Shaping a nanobody against a HIT domain-containing protein

A protein surface that mixes aliphatic side chains, acidic groups and exposed backbone poses a chemical problem. A binder gains by covering the greasy parts, but each polar group it takes out of water needs a new hydrogen-bonding partner. The target here, a HIT domain-containing protein from Actinomycetes, presents such a surface to a nanobody of 122 residues.

Target sequence: MRQDWYCDEVIPGRVEVDVVAETATVLAFRPPRPGFGREHVIVVPKAHVSSLLDLTPALAAEMLAVLQQASAQVVARHGGCQVLTTLGDEQHNKHLHWHIAAGDGVARFVTPARSAPSNTAPAAPSASPAPPR

Starting nanobody sequence: QLQLVESGGGLVQPGGSLRLSCAASGFSFGFNHMAWVRQPHGKGLEYIATIVNDGSQIWYSDSVKGRFTISRDNAKNTLYLQMNSLKPEDTAMYYCAKTSLGFLPRPRIGYKGQGTQVTVSS

Predicted structure:
Amino acid sequence: MRQDWYCDEVIPGRVEVDVVAETATVLAFRPPRPGFGREHVIVVPKAHVSSLLDLTPALAAEMLAVLQQASAQVVARHGGCQVLTTLGDEQHNKHLHWHIAAGDGVARFVTPARSAPSNTAPAAPSASPAPPR
Amino acid sequence: QLQLVESGGGLVQPGGSLRLSCAASGFSFGFNHMAWVRQPHGKGLEYIATIVNDGSQIWYSDSVKGRFTISRDNAKNTLYLQMNSLKPEDTAMYYCAKTSLGFLPRPRIGYKGQGTQVTVSS
């Protein structure tokens, strides 16, 4: 069973991360290893919540406030960003997390025209920022 | 660019009062916990008071509890420290700090300003 890197390492301070925003219930940070794009921010609830499907309305409101603020700052620096979270078999780390990513190297969805092979975003099962394993 | 600029220090007699201010820029002030820390000459940093991002939770060290009041104005991106009943032992450089990874009782200091000197002397 995989460890919860957020609960076990990040939130207790056992690994150094660049904290962008923090409330009583939510943490936003830049991961210590290279991430997606030129800027990559991860937003997590401090409590263990498995996925988007498990959010209570109160915690969802807290997370959205931090997502909006952090995304606005990334948009101001880069002109735009993508905000994503994965669920089910696409979610490698079972602690809810959002990615905010901007700049070169951030994959984009491409509308298939005819058998286009460029639908690669779902083929990256490690959209989770969990420790390498 | 991240900046914390403290002001309001000075020379004051024992029993006097001062109000410190800290102007913040370059980060989401209302989405970060803050603290005041101080450093007496030749000594280490001492945590004085911490305040959560929305102001709903506050901690004070025993050395200042009942005499000092931390507050924040998120609309103005400003942190305050009201210091009453000042004692010679309060003489120190006072720093505003952006903290990380919690706020109680000793959060990590992510960034601190240049400081403002408070001297309590008769």
């Amino acid at each position: 069973m995989r460890q919860d890197w957020y609960c076990d390492e990040v939130i207790p301070g056992r690994v150094e991360v660049d904290v962008v925003a923090e409330t009583a219930t939510v943490l936003a940070f830049r991961p210590p290893r290279p991430g997606f794009g030129r800027e990559h921010v991860i937003v997590v609830p401090k409590a263990h919540v498995s996925s988007l499907l498990d959010l209570t309305p109160a915690l969802a409101a807290e997370m959205l406030a931090v997502l909006q603020q952090a995304s606005a700052q990334v948009v101001a620096r880069h002109g735009g960003c993508q905000v994503l979270t994965t669920l089910g078999d696409e979610q490698h780390n079972k602690h809810l997390h959002w990615h905010i990513a901007a700049g070169d190297g951030v994959a984009r969805f491409v509308t298939p025209a005819r058998s286009a092979p460029s639908n690669t975003a779902p083929a990256a099962p490690s959209a989770s920022p969990a420790p390498p394993r | 660019q991240l900046q914390l600029v403290e002001s309001g220090g000075g020379l004051v007699q024992p029993g006097g009062s001062l109000r410190l201010s800290c102007a913040a820029s370059g980060f989401s002030f209302g989405f970060n916990h803050m603290a005041w820390v101080r450093q007496p000459h030749g000594k280490g940093l001492e945590y004085i008071a911490t305040i959560v991002n929305d102001g709903s939770q506050i901690w004070y060290s025993d050395s200042v509890k009942g005499r000092f009041t931390i507050s924040r104005d998120n609309a103005k991106n400003t942190l305050y420290l009201q210091m009453n009943s000042l004692k010679p032992e309060d003489t120190a450089m006072y720093y505003c700090a952006k903290t990380s990874l919690g706020f109680l009782p000793r959060p990590r200091i992510g960034y601190k300003g240049q400081g403002t000197q408070v001297t309590v002397s008769s």

Residues are numbered sequentially along each chain, without an antibody numbering scheme. No experiment stands behind these structures or binding outcomes; all are computed predictions. Each variant makes one substitution in the nanobody and is compared with the working design, meaning the best design so far.

True or false: does F31L, in the nanobody's first binding loop, CDR1, strengthen binding?

Prediction: False; modelled binding gets weaker. Phe31 rests against the target's Thr23 and the helix residues Ala65, Val66 and Gln69, while its backbone hydrogen-bonds to that of target Glu22. The variant cannot be placed reliably on the target. Leucine is still hydrophobic, but probably covers this patch less well than a broad ring.

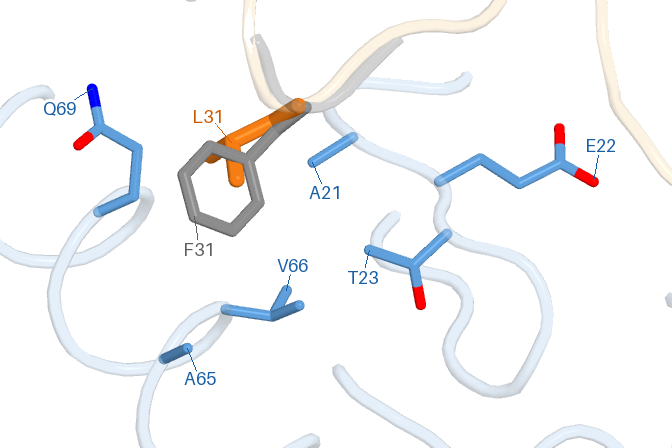
F31L is overlaid on the earlier design's pose, with the old side chain gray, the new one orange and target residues, including Thr23, Ala65, Val66 and Gln69, blue. Dashes in these pictures mark polar contacts in a single prediction; the discussion ignores those that don't recur across predictions.

Relative to the working design, would N53H, in CDR2, raise or lower binding?

Prediction: Lower it, most likely. Asn53 lies against Thr23 in a target loop. With histidine, no dependable pose emerges, so the cause is uncertain, though a rigid ring may fit poorly where a small amide sits.

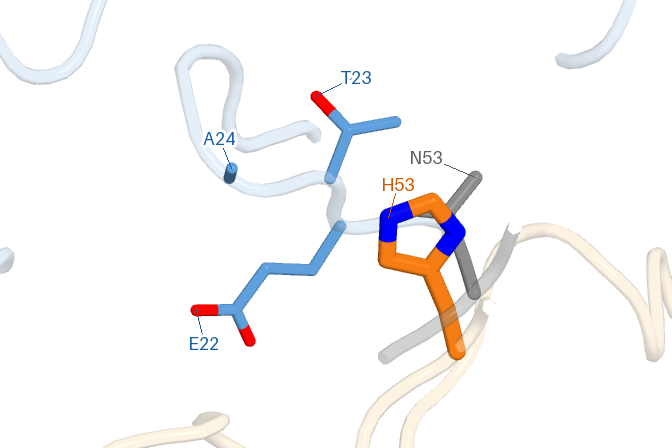
N53H is shown with target Glu22, Thr23 and Ala24.

Should we worry that L101I, in CDR3, might harm binding?

Prediction: Yes, binding is expected to worsen. Leu101 touches the target's Val19 and Leu27, and its backbone hydrogen-bonds to target Glu22. The variant's contacts are unresolved. Isoleucine is the same size but branches closer to the backbone, which suggests that shape matters here as well as hydrophobicity.

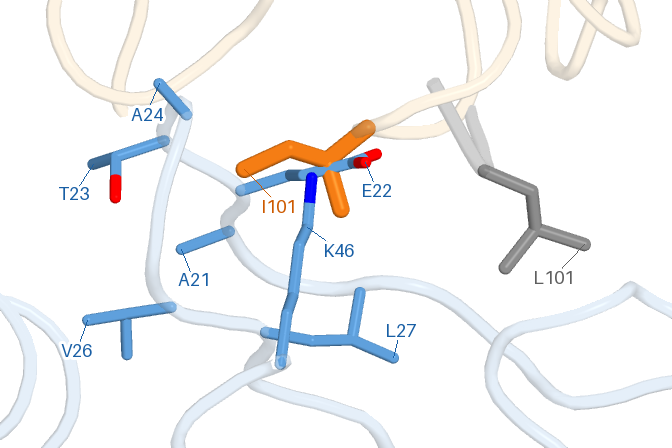
L101I is overlaid on the earlier pose, with target Glu22 and Leu27.

Is G110Q, near the end of CDR3, favourable or unfavourable for binding?

Prediction: Favourable. Gly110 has no steady contact with the target. Gln110 hydrogen-bonds to the target's Asp18 and to the backbone of its Val19, and also rests against that valine. An amide can both donate and accept hydrogen bonds, which plausibly suits this stretch of strand. Elsewhere, the nanobody's Phe31 gains contact with target Ala21. G110Q joins the working design.

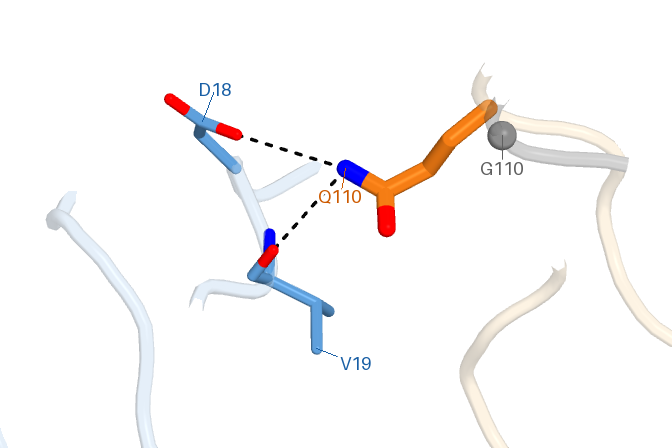
G110Q is shown with target Asp18 and Val19.

True or false: does N32V, in CDR1, strengthen binding?

Prediction: False; computed binding gets much weaker. Asn32 hydrogen-bonds to the backbone of target Val20. Valine's side chain cannot do so, and the variant finds no convincing pose. A likely cost is a target backbone group left without its partner.

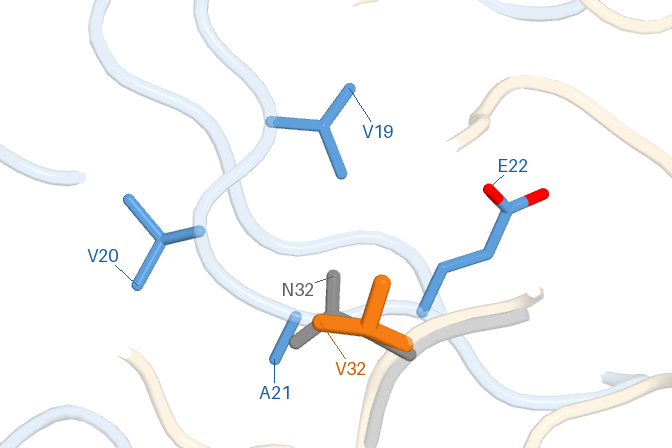
N32V is shown with target Val19, Val20, Ala21 and Glu22.

Would F31Q be expected to raise or lower binding?

Prediction: Lower it, most likely by a wide margin. Phe31 now covers the target's Ala21, Thr23, Ala65, Val66 and Gln69, whereas the glutamine variant has no trustworthy placement. A flexible, polar amide seems a poor match for this largely nonpolar patch. Since leucine also falls short, the ring itself appears valuable.

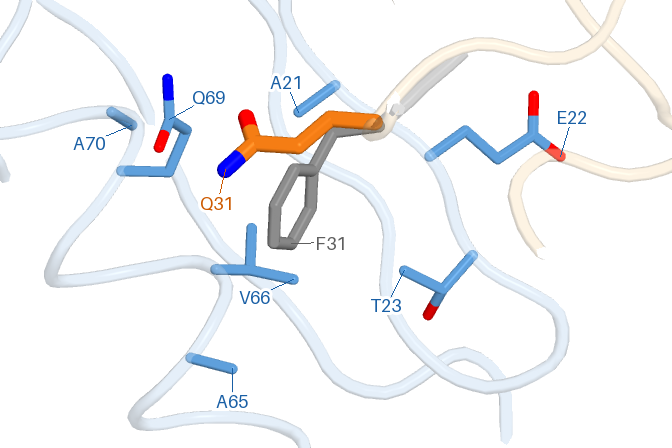
F31Q is overlaid on the earlier pose, with target Ala21, Thr23, Ala65, Val66 and Gln69.

Is there reason to fear that R108L, in CDR3, might damage binding?

Prediction: Yes, binding is expected to worsen sharply. In the working design, Arg108 forms a salt bridge with target Glu16 and a hydrogen bond to the backbone of target Val17. Leucine's side chain can supply neither, and the complex becomes uncertain. In the starting design this arginine reaches target Gly13 instead, so its value may lie in being a long hydrogen-bond donor with several possible partners.

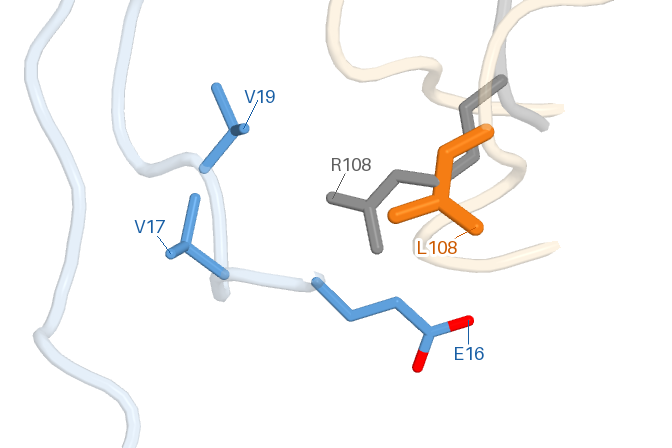
R108L is shown with target Glu16, Val17 and Val19.

Is K98F, at the base of CDR3, favourable or unfavourable?

Prediction: Strongly unfavourable. Lys98 hydrogen-bonds to the backbone of target Val19. Phenylalanine removes the donor and puts a bulky ring in place of a slender chain. Either change could be responsible, and without a credible pose the two cannot be separated.

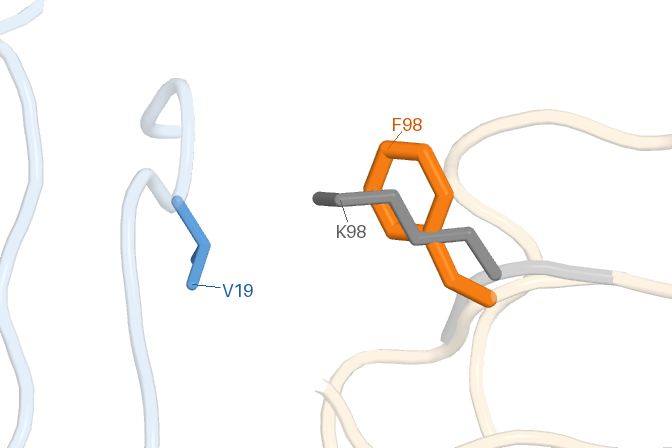
K98F is overlaid on the earlier pose, with target Val19.

True or false: does H33W, in CDR1, improve binding?

Prediction: False; modelled binding is far weaker. His33 nestles against the target's Glu22 and Thr23. Tryptophan offers more surface, yet the variant does not settle into a reliable arrangement. Its double ring may simply be too large for the space.

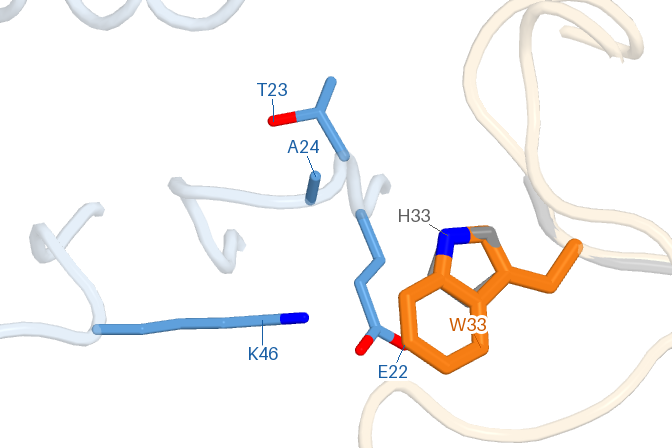
H33W is overlaid on the earlier pose, with target Glu22, Thr23, Ala24 and Lys46.

Relative to the working design, would F103H, in CDR3, raise or lower binding?

Prediction: Raise it, most likely by a great deal. Phe103 makes no lasting target contact. His103 hydrogen-bonds to the backbone of target Ile11 and to target Lys46, and lies against both residues. Histidine keeps a flat ring while adding nitrogens that can donate and accept hydrogen bonds, which probably lets it engage these loops. F103H is carried forward alongside G110Q.

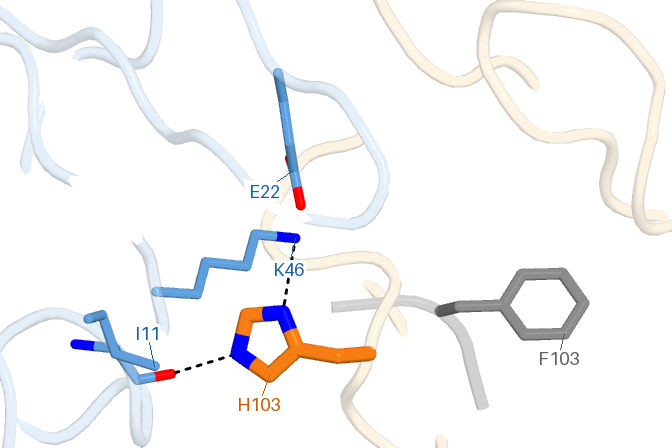
F103H is shown with target Ile11, Glu22 and Lys46.

Should we worry that Q110S might undermine binding?

Prediction: Yes, a large loss is expected. Gln110 hydrogen-bonds to the target's Asp18 and Val19 backbone, while Ser110 keeps no steady contact at all. Serine is also polar, but it appears too short to reach the strand.

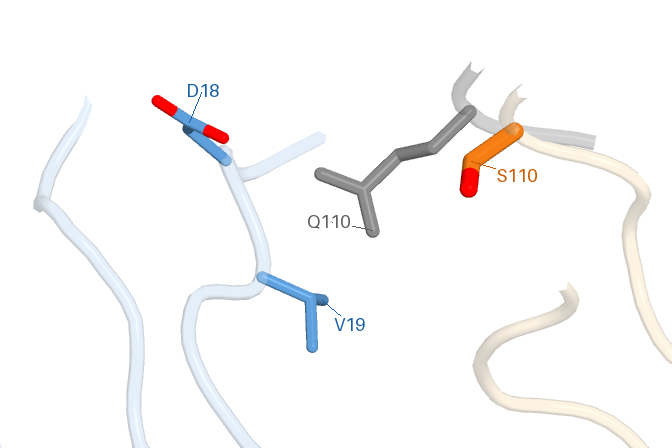
Q110S is shown with target Asp18 and Val19.

Is G102E, in CDR3, favourable or unfavourable?

Prediction: Very unfavourable. Gly102 hydrogen-bonds through its backbone to target Glu22. The variant's position is too uncertain to assign contacts, but glutamate could crowd this close approach, repel the target's carboxylate or disturb a loop shape that depends on glycine.

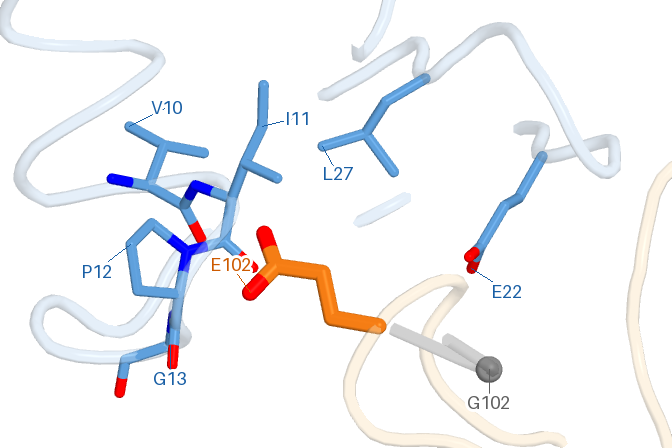
G102E is overlaid on the earlier pose, with target Ile11, Pro12, Glu22 and Leu27.

True or false: does L101T strengthen binding?

Prediction: False; computed binding drops steeply. In the working design, Leu101 leans on target Leu27 and retains its backbone hydrogen bond to target Glu22. Threonine yields no clear pose. It branches near the backbone, like isoleucine, and is also smaller and more polar, so it probably serves this hydrophobic contact badly.

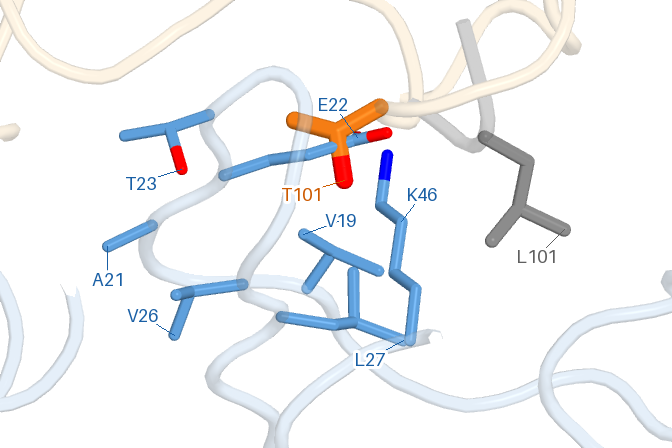
L101T is overlaid on the earlier pose, with target Val19, Glu22 and Leu27.

Would L101E be expected to raise or lower binding?

Prediction: Lower it, probably severely. Leucine's contact with target Leu27 gives way to a complex that cannot be modelled with confidence. Glutamate would bring a charge to a nonpolar spot near the target's acidic Glu22. Taken together, the substitutions here suggest a need for both leucine's shape and its hydrophobicity.

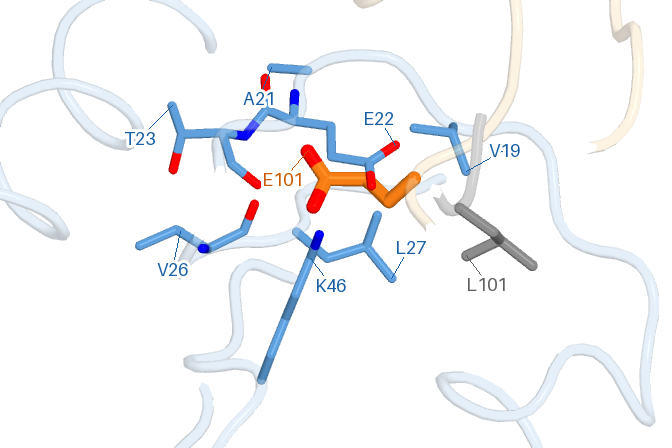
L101E is overlaid on the earlier pose, with target Val19, Glu22 and Leu27.

Is Q110F a cause for concern?

Prediction: Yes, binding is expected to be much worse. Phe110 still touches target Val19, but the glutamine's hydrogen bonds to the strand are gone. The nanobody's Ser100 also loses contact with target Val19, and its Leu101 with target Leu27, hinting that the ring displaces the loop. Considering glycine and serine too, this position seems to need reach and polarity together.

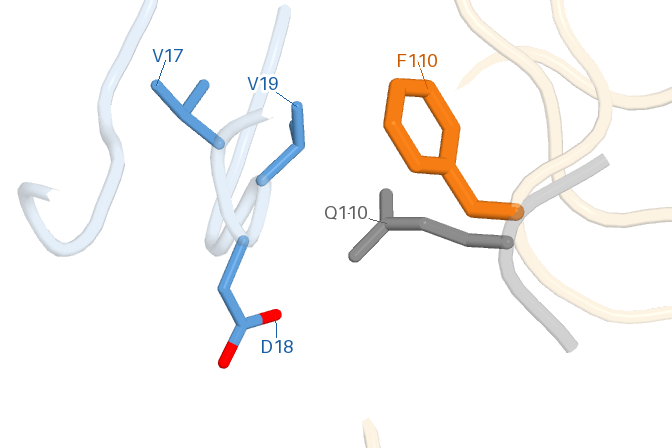
Q110F is shown with target Val17, Asp18 and Val19.

Is Y111L, at the end of CDR3, favourable or unfavourable?

Prediction: Neither; it looks about neutral. Neither Tyr111 nor Leu111 contacts the target steadily, which is consistent with little change. The working design keeps its tyrosine.

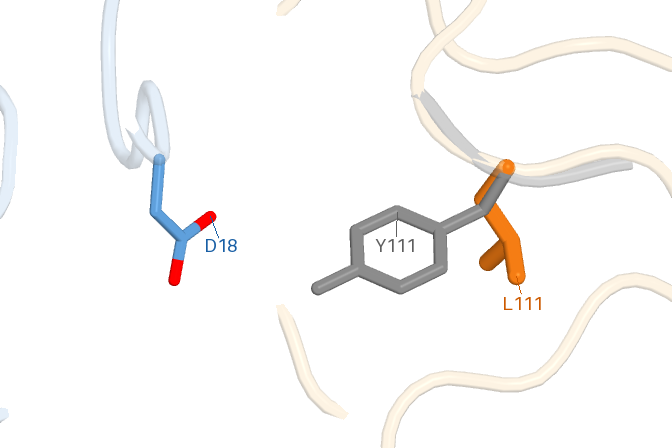
Y111L is shown with target Asp18.

True or false: does Y111R strengthen binding?

Prediction: False; modelled binding gets far weaker. Arginine, like tyrosine, has no stable target contact here, so the contacts do not explain the result. Because leucine is tolerated, one possibility is that a positive charge unsettles the nanobody's own loop.

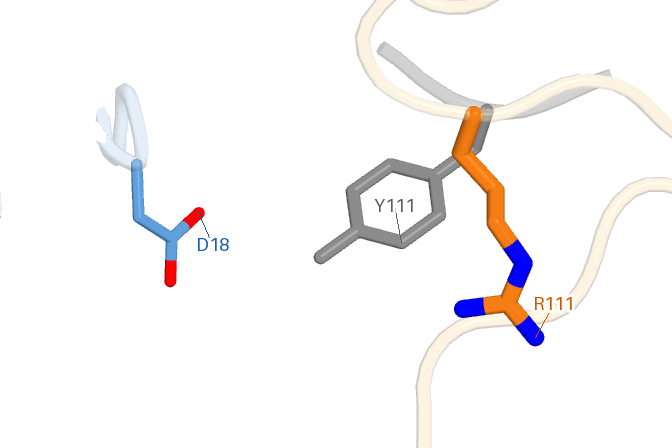
Y111R is shown with target Asp18.

The best design overall carries G110Q and F103H. It is predicted to bind far better than the starting design, with moderate confidence in the modelled interface.

Final nanobody sequence: QLQLVESGGGLVQPGGSLRLSCAASGFSFGFNHMAWVRQPHGKGLEYIATIVNDGSQIWYSDSVKGRFTISRDNAKNTLYLQMNSLKPEDTAMYYCAKTSLGHLPRPRIQYKGQGTQVTVSS

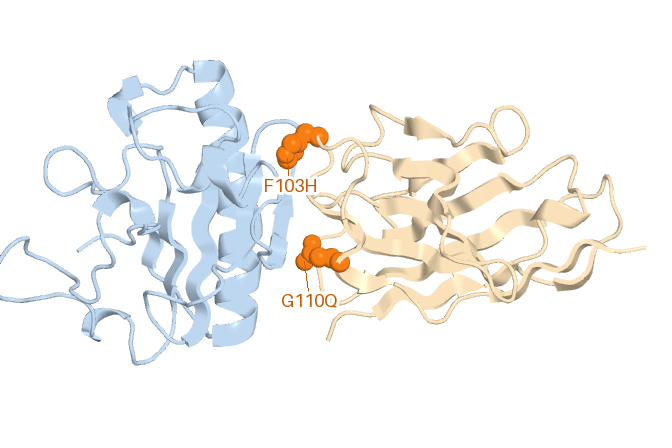
The final complex is shown with the target pale blue, the nanobody pale orange and the side chains introduced by F103H and G110Q as orange spheres.

For this target, the predictions favour a binder that supplies polar partners to exposed backbone. The nanobody's Asn32 serves target Val20, while its Lys98 and Gln110 serve target Val19, with the glutamine also reaching target Asp18. In the nearby target loops, Ile11 and Lys46 suit the polar ring of the nanobody's His103, and Gly13 takes a hydrogen bond from its long Arg108. Hydrophobic alternatives fare worse at all of these nanobody positions.

The predictions also favour carefully shaped packing: an aromatic ring at nanobody position 31 against the target helix, leucine at 101 against target Leu27, and the modestly sized His33 and Asn53 beside target Thr23. The nanobody backbone at 31, 101 and 102 hydrogen-bonds to target Glu22, and glycine is preferred to glutamate at 102. The changes to avoid are extra bulk at 33 or 53, branching near the backbone at 101, negative charge at 101 or 102, a short side chain at 110 and arginine at 111.